Side chains at the interface of a nanobody and PilT

The surface that this nanobody covers is mostly helical, with a short strand and an adjoining loop along one side, and it mixes hydrophobic side chains with polar and charged ones. It belongs to the twitching motility protein PilT from an unclassified Cenarchaeum, and the sequence used here may be a single domain of that protein.

Target sequence: MVQVRLPDIICDTGFLIHMASGRIQDSGYVIGSVTYLVPDVVISELNGLMNNPGKYHDAVGALRLADSMQHIQLGKKYADQALLDYVKVHGGIVATTDRQLKRAIKAAGRSVISLHNNNIILE

Starting nanobody: QWQLVESGGGLVQAGGSLRLSCTASGFSIINAVMGWYRQTAGNEREWVAFITSKGFAVYADSVKGRFTISRDNAKNTVYLQMNSLKPEDTAVYYCAAIFRDREGASWGQGTPVTVSS

Folding the sequences together gives this model.
Amino acid sequence: MVQVRLPDIICDTGFLIHMASGRIQDSGYVIGSVTYLVPDVVISELNGLMNNPGKYHDAVGALRLADSMQHIQLGKKYADQALLDYVKVHGGIVATTDRQLKRAIKAAGRSVISLHNNNIILE
Amino acid sequence: QWQLVESGGGLVQAGGSLRLSCTASGFSIINAVMGWYRQTAGNEREWVAFITSKGFAVYADSVKGRFTISRDNAKNTVYLQMNSLKPEDTAVYYCAAIFRDREGASWGQGTPVTVSS
């Protein structure tokens, strides 16, 4: 399979929260010259989490980090399905900490980036 | 001193429109994520609309198609255009800012909106 340009990295909510809270360097997603994408549905989830006092700090931090990334409009209600559908059609790499989503992405023949103890893992 | 000041609230009939403004002083919103939240008595604040520093807008399902968030960085102001208002939109509306280079969010004092049937 030949890529015309560097793959996009599509981020889920849990990945952004962990990236923001884990103090991974701004270059903590150092995978060459890649584009990070944050879908509208992920931004909606983060805003919803601001209503939870236990998640407020995490949500604010993740929204701050996401502002430095590119944004895409997927229009879907559920993030996991939106990310899976997107990568099935368009390719790219999903950045997620969700085991069920990771399995679904890999079953679709796509790659996943996750975090383990603040280390980036490409699978 | 850093402040967010909301204005434009008031009493309006169901089906009517209002435009809320939130003006920042003491800092620039150019690199801030801006949002609108609302709160009814005895309840927690709920998110209404959010706009990134680059102008990407996202809305709560309850207001999609009726409310529009926008920003005017030159006036250091964010707006919420509220159309087709319903009695359920009655709340105190708060503006919030999240900055790229600092932790936490800054909040305004709120502007009350009452939608009568």

All structures and changes in binding described here are computed predictions, and none has been checked by measurement. Residues are numbered sequentially along each chain, without an antibody numbering scheme.

At the start, the binder's CDR2 reaches from target Asp40 and Ile43 to the strand at His71, and also hydrogen-bonds to target Asp67. CDR3 rests on the helix bearing target Val60, Leu63 and Arg64, while aromatic framework residues meet target Ser44, Asn47, Met50 and Tyr56. Each trial alters the best design so far, called the parent, and is compared with it.

Trial 1. The substitution I29F puts an aromatic ring in CDR1, in place of an isoleucine that has no lasting contact with the target. Predicted binding is stronger, and this variant becomes the parent. Phe29 makes no lasting contact either, so the interface does not explain the gain. The ring may help settle the loop within the nanobody itself.

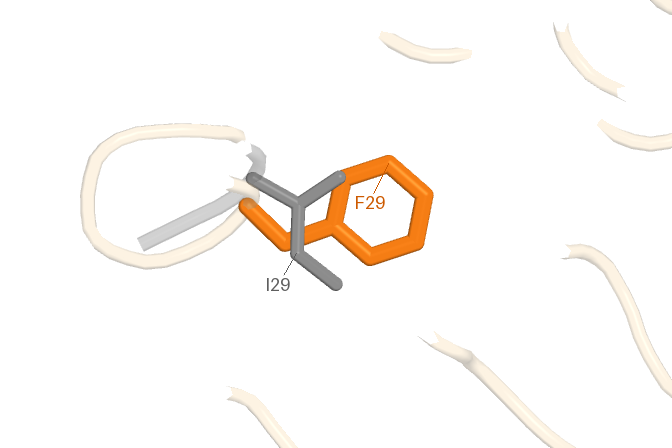
I29F, with the old side chain in gray and the new one in orange; target residues, blue in the close-ups, are too distant to be drawn here. Here and below, any dashes link polar atoms that lie close in one sampled model; a bond that most other predictions lack is treated as absent in the text.

Trial 2. Two tyrosines enter together through T52Y and F99Y. In the parent, Thr52 of CDR2 lies against target His71, and Phe99 of CDR3 only grazes target Arg64. The pair is predicted to be severely damaging, and the parent stays. The variant cannot be placed reliably on the target, so there are no new contacts to read. A tyrosine may be too large for the space that Thr52 occupies, although the trial does not separate the two substitutions.

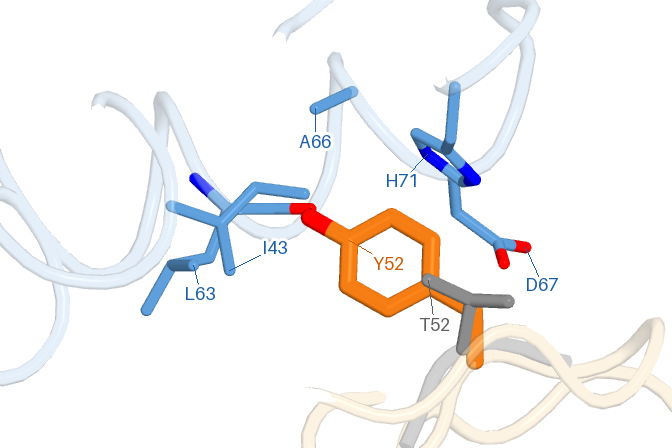
T52Y beside target Ile43, Leu63, Ala66, Asp67 and His71.

Trial 3. A57T and F99L alter two residues on the fringe of the interface: binder Ala57 just reaches target Gln73, and binder Phe99 just reaches target Arg64. The modelled interaction gets stronger, and both substitutions are carried forward. Thr57 now makes a backbone hydrogen bond with Gln73, whereas Leu99 is as marginal as the ring it replaces. A salt bridge from binder Arg100 to target Asp67 disappears, so it seems dispensable. The new hydrogen bond is a plausible source of the gain, but neither substitution is tested alone.

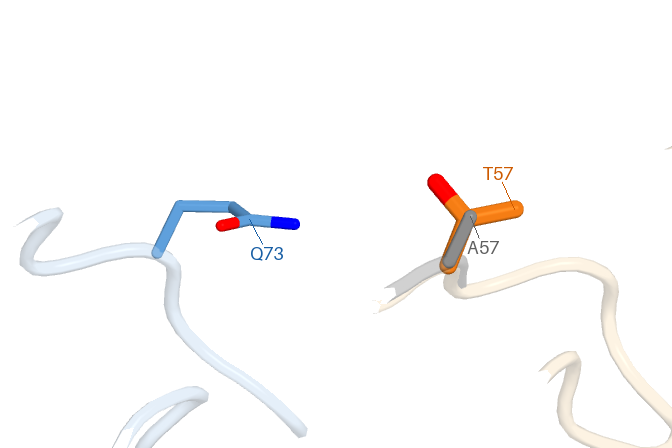
A57T and target Gln73.

Trial 4. V33H replaces a CDR1 valine that rests against target Asp67 with a larger, polar ring. This is predicted to weaken binding greatly, and it is set aside. His33 still lies against Asp67 and adds hydrogen bonds to it and to the backbone of target Leu63. The salt bridge from binder Arg100 to Asp67 also returns, but binder Ser53 loses its backbone hydrogen bond to that aspartate. The ring probably crowds a closely fitted site, at a cost that the added polar contacts do not repay.

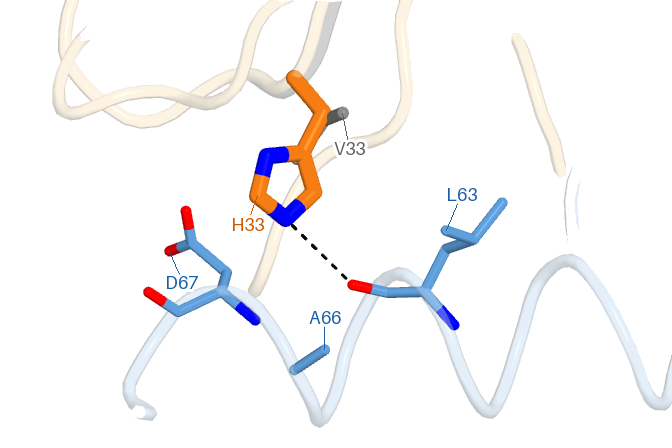
V33H with target Leu63, Ala66 and Asp67.

Trial 5. R102K exchanges one positive side chain for another in CDR3, where Arg102 makes a backbone hydrogen bond to target Arg64. The substitution is predicted to be tolerated, with no clear gain, so the parent is kept. Lys102 makes the same bond, and binder Val58 picks up a contact with target Ser44. A bond made through the main chain would be expected to survive so conservative an exchange.

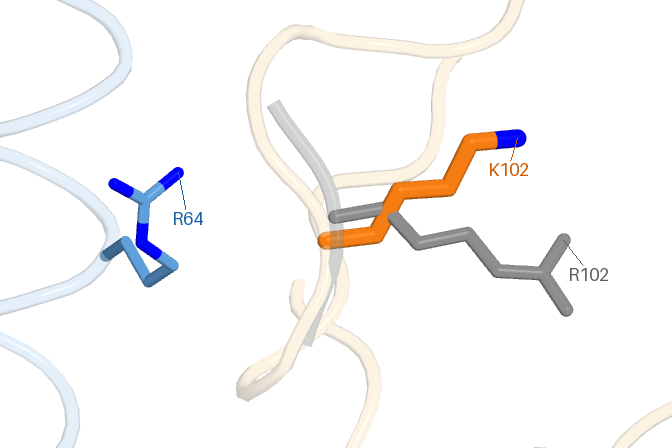
R102K next to target Arg64.

Trial 6. V33A trims the binder valine that sits against target Asp67 to a single methyl group. Predicted binding is much stronger, and the variant is the new parent. Ala33 only brushes Asp67, and binder Val58 gains contact with target Ser44, though that contact also appears in trial 5 without benefit. Alanine, valine and histidine now rank in order of size, with the smallest best. A reasonable inference is that less bulk at position 33 leaves Asp67 room to engage binder Ser53.

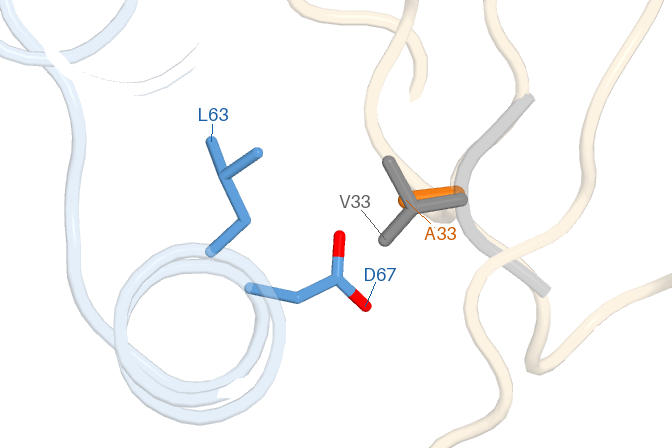
V33A with target Leu63 and Asp67.

Trial 7. S28T adds a methyl group to a CDR1 serine with no stable target contact, and L99F restores the ring where the binder's leucine skims target Arg64. Predicted binding is essentially unchanged, and neither substitution is kept. Thr28 stays off the interface, and Phe99 touches Arg64 just as lightly. Unless the two effects cancel, position 99 is indifferent to this exchange, which points indirectly to Thr57 as the useful part of trial 3.

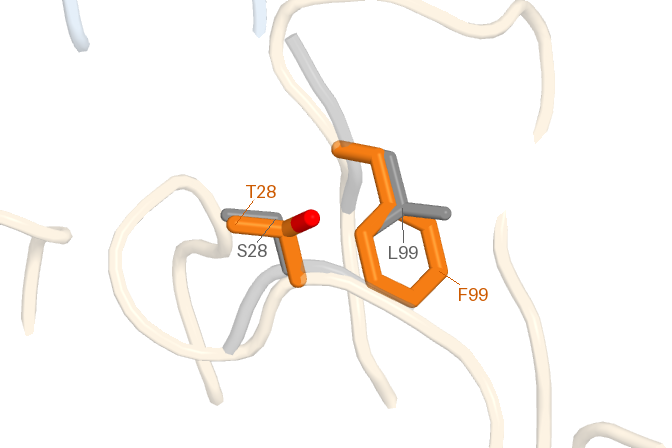
L99F and S28T, with no target residue near enough to be drawn.

Trial 8. S53N replaces a hydroxyl with a longer amide in CDR2. The parent's Ser53 hydrogen-bonds to target Asp67 through both its backbone and its side chain. The modelled interaction gets far weaker, and the serine stays. No dependable bound arrangement emerges for the variant. Asparagine can also donate hydrogen bonds, but its extra reach probably prevents side chain and backbone from holding the same aspartate at once.

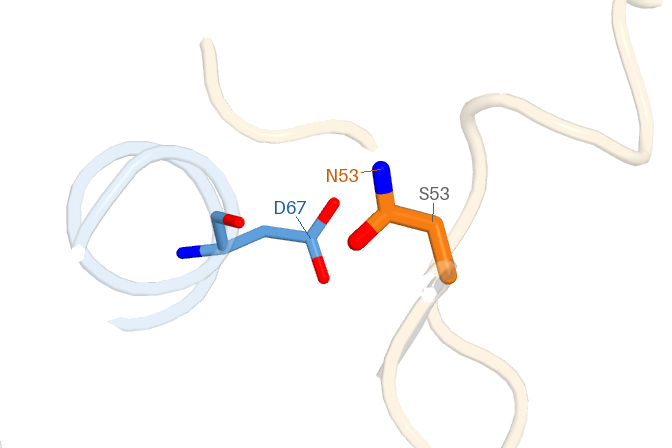
S53N, laid onto the parent's pose, with target Asp67.

Trial 9. F56H and V58H place histidines at two hydrophobic CDR2 positions. Binder Phe56 spreads across target Asp40, Ile43, His71, Ile72 and Gln73, while binder Val58 covers target Asp40, Ile43 and Ser44. Together they are predicted to be highly damaging, and the parent is retained. The modelled complex is too uncertain for contacts to be assigned. Polar rings probably make a poor cover for the hydrophobic Ile43, even with an aspartate nearby, but the share of each substitution is unknown.

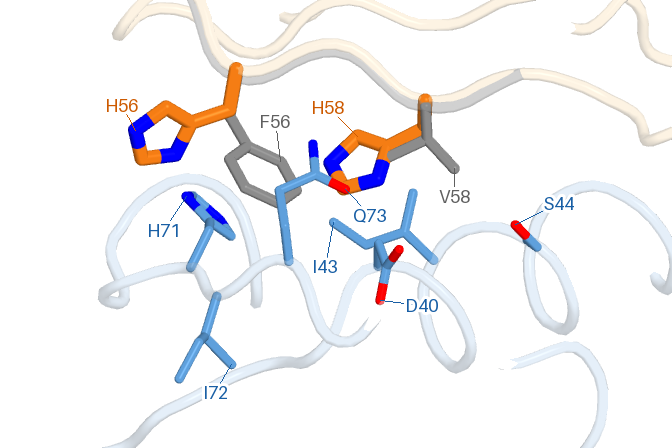
F56H and V58H, laid onto the parent's pose, with target Asp40, Ile43, Ser44, His71, Ile72 and Gln73.

Trial 10. T57V swaps a hydroxyl for a methyl group, and V58L lengthens the neighboring side chain. In the parent, Thr57 has its backbone hydrogen bond to target Gln73, and Val58 fits against target Asp40, Ile43 and Ser44. Predicted binding is much weaker, so both are dropped. Val57 has no persistent target contact, and Leu58 keeps Asp40 and Ile43 but loses Ser44. Since valine offers the same backbone groups as threonine, the lost bond suggests that this stretch of CDR2 shifts, which either substitution could cause.

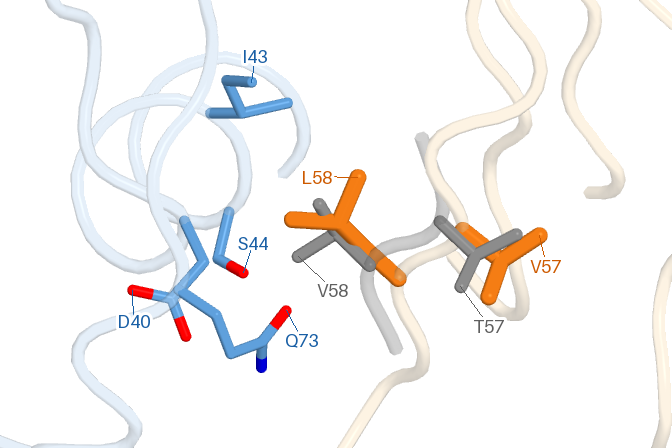
V58L and T57V with target Asp40, Ile43, Ser44 and Gln73.

Trial 11. E103D shortens an acidic CDR3 side chain that has only glancing contact with target Arg64. The modelled interaction stays about as strong, and the parent is unchanged. Asp103 does form a salt bridge with Arg64. At the edge of an interface, such a pair may gain little more than it pays to shed water.

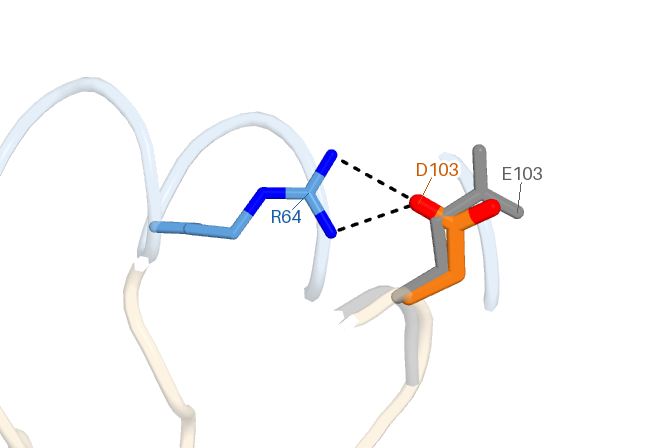
E103D beside target Arg64.

Trial 12. F56N puts a small amide in place of the binder ring that spans target Asp40, Ile43 and His71 to Gln73. With it comes G104E, at a CDR3 glycine that lightly touches target Val60. The combination is predicted to weaken binding and is not kept. Asn56 retains only His71, while Glu104 skims target Tyr56, His57 and Val60. The lost packing is the more visible explanation, though replacing a flexible glycine could also carry a cost.

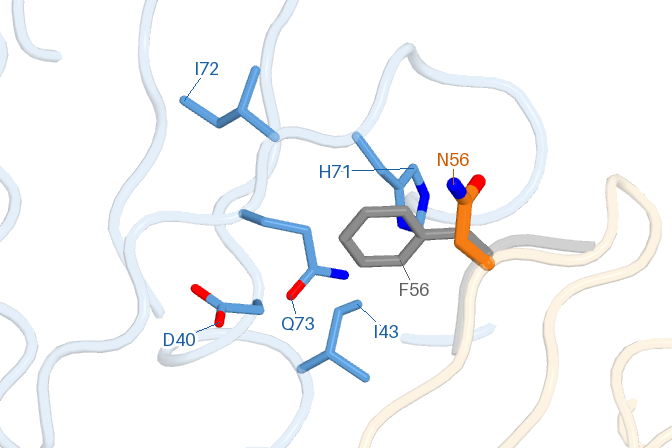
F56N with target Asp40, Ile43, His71, Ile72 and Gln73.

Trial 13. F56L and I98V make two binder side chains smaller while keeping them hydrophobic. Phe56 bridges target Asp40 and Ile43 to the stretch from His71 to Gln73, and Ile98 nestles among target Val60, Leu63 and Arg64. The modelled interaction gets weaker, and the parent stands. Leu56 no longer reaches Ile43 or Ile72, and Val98 loses Val60. Hydrogen bonds also rearrange: binder Trp47 takes over from Arg45 in bonding to target Asn51, binder Thr52 bonds to target His71, binder Lys54 bonds to the backbone of target Met69, and binder Thr57 loses its bond to Gln73. Poorer hydrophobic filling at either site, or both, is the likely cause.

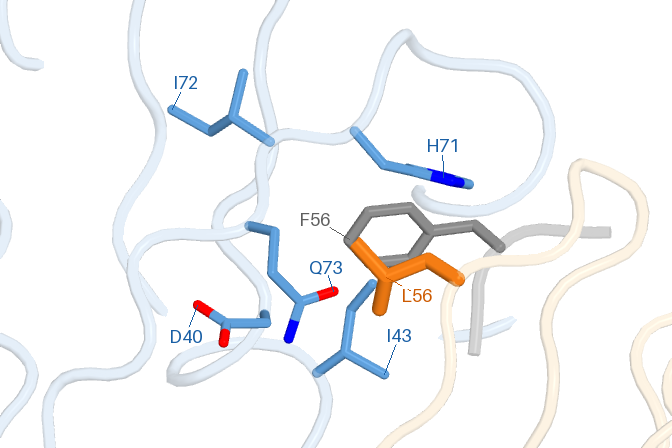
F56L among target Asp40, Ile43, His71, Ile72 and Gln73.

Trial 14. F50Y adds a hydroxyl to the CDR2 ring that lies on target Ile43, Asn47 and Leu63. It is predicted to be tolerated but no better, so the parent keeps Phe50. Tyr50 touches the same residues and adds no hydrogen bond to the target, which suggests that the ring does the work.

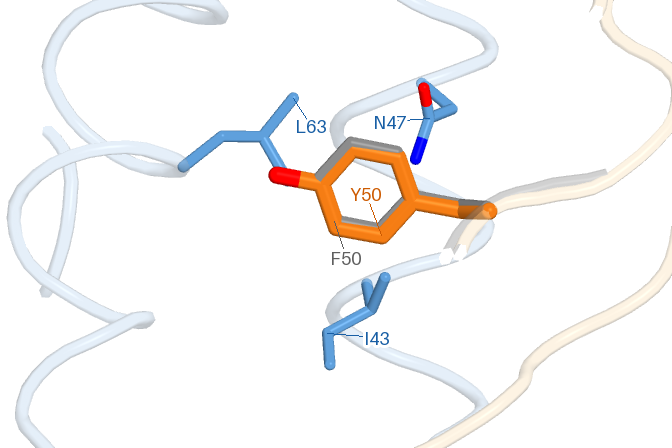
F50Y with target Ile43, Asn47 and Leu63.

Trial 15. I98Y brings a large aromatic side chain to the CDR3 position that contacts target Val60, Leu63 and Arg64. Predicted binding is far weaker, and the isoleucine remains. Tyr98 keeps Val60 and Leu63 but trades Arg64 for target Met50. Binder Ala105 leaves Val60 and makes a backbone hydrogen bond to target Tyr56, while binder Trp47 gains a hydrogen bond to target Asn47. The ring seems to displace its surroundings, and the added bonds apparently fail to offset a poorer fit.

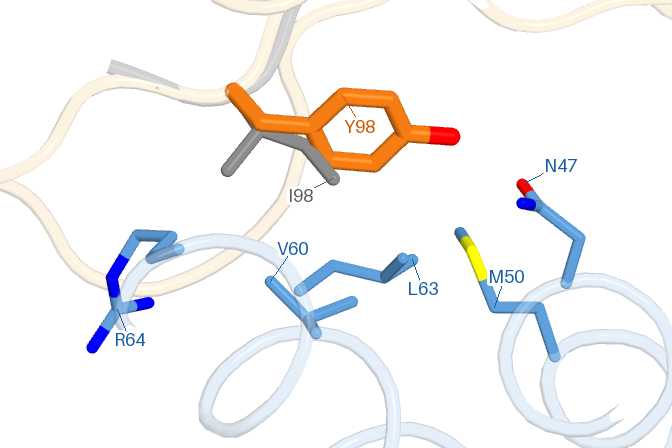
I98Y with target Asn47, Met50, Val60, Leu63 and Arg64.

Trial 16. E103P removes a charge and constrains the backbone where binder Glu103 grazes target Arg64. The predicted effect is neutral, and the substitution is not adopted. Pro103 has the same faint contact. With glutamate, aspartate and proline all faring alike, this side chain appears to contribute little.

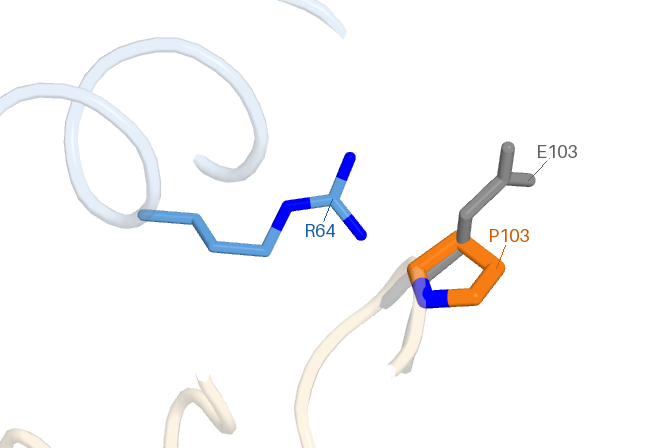
E103P next to target Arg64.

The best design overall is the one from trial 6. It carries I29F, V33A, A57T and F99L, its interface is modelled with confidence, and its predicted binding is much stronger than that of the starting nanobody.

Final sequence: QWQLVESGGGLVQAGGSLRLSCTASGFSFINAAMGWYRQTAGNEREWVAFITSKGFTVYADSVKGRFTISRDNAKNTVYLQMNSLKPEDTAVYYCAAILRDREGASWGQGTPVTVSS

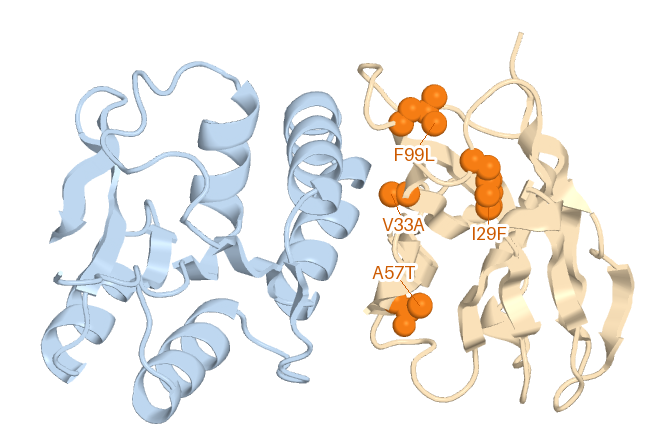
The whole final complex, with the target in pale blue, the binder in pale orange and the side chains that differ from the start as orange spheres.

Against this target, the predictions favor closely fitted hydrophobic side chains over Ile43, Val60 and Leu63. On the binder, this means phenylalanine at 56 to bridge helix and strand, valine at 58, phenylalanine or tyrosine at 50, and isoleucine at 98, although the evidence for 56 and 58 comes only from paired substitutions. The binder's Tyr37, Arg45, Trp47, Ala105 and Trp107 complete the modelled interface, but their preferences are untested.

Around target Asp67, the predictions favor small binder residues: serine at 53 to hydrogen-bond, and alanine at 33, apparently to leave room. They also support keeping binder Thr52 against target His71, Thr57 bonded to target Gln73, and Phe29 away from the interface. Binder position 102 holds target Arg64 through its backbone with either arginine or lysine, and positions 28, 99 and 103 appear permissive. What the predictions disfavor is extra bulk at 33, 53 and 98, and probably at 52 and 58, along with smaller or more polar residues at 56. On this surface, an added hydrogen bond or salt bridge is not by itself enough to strengthen predicted binding, and fit appears to matter more.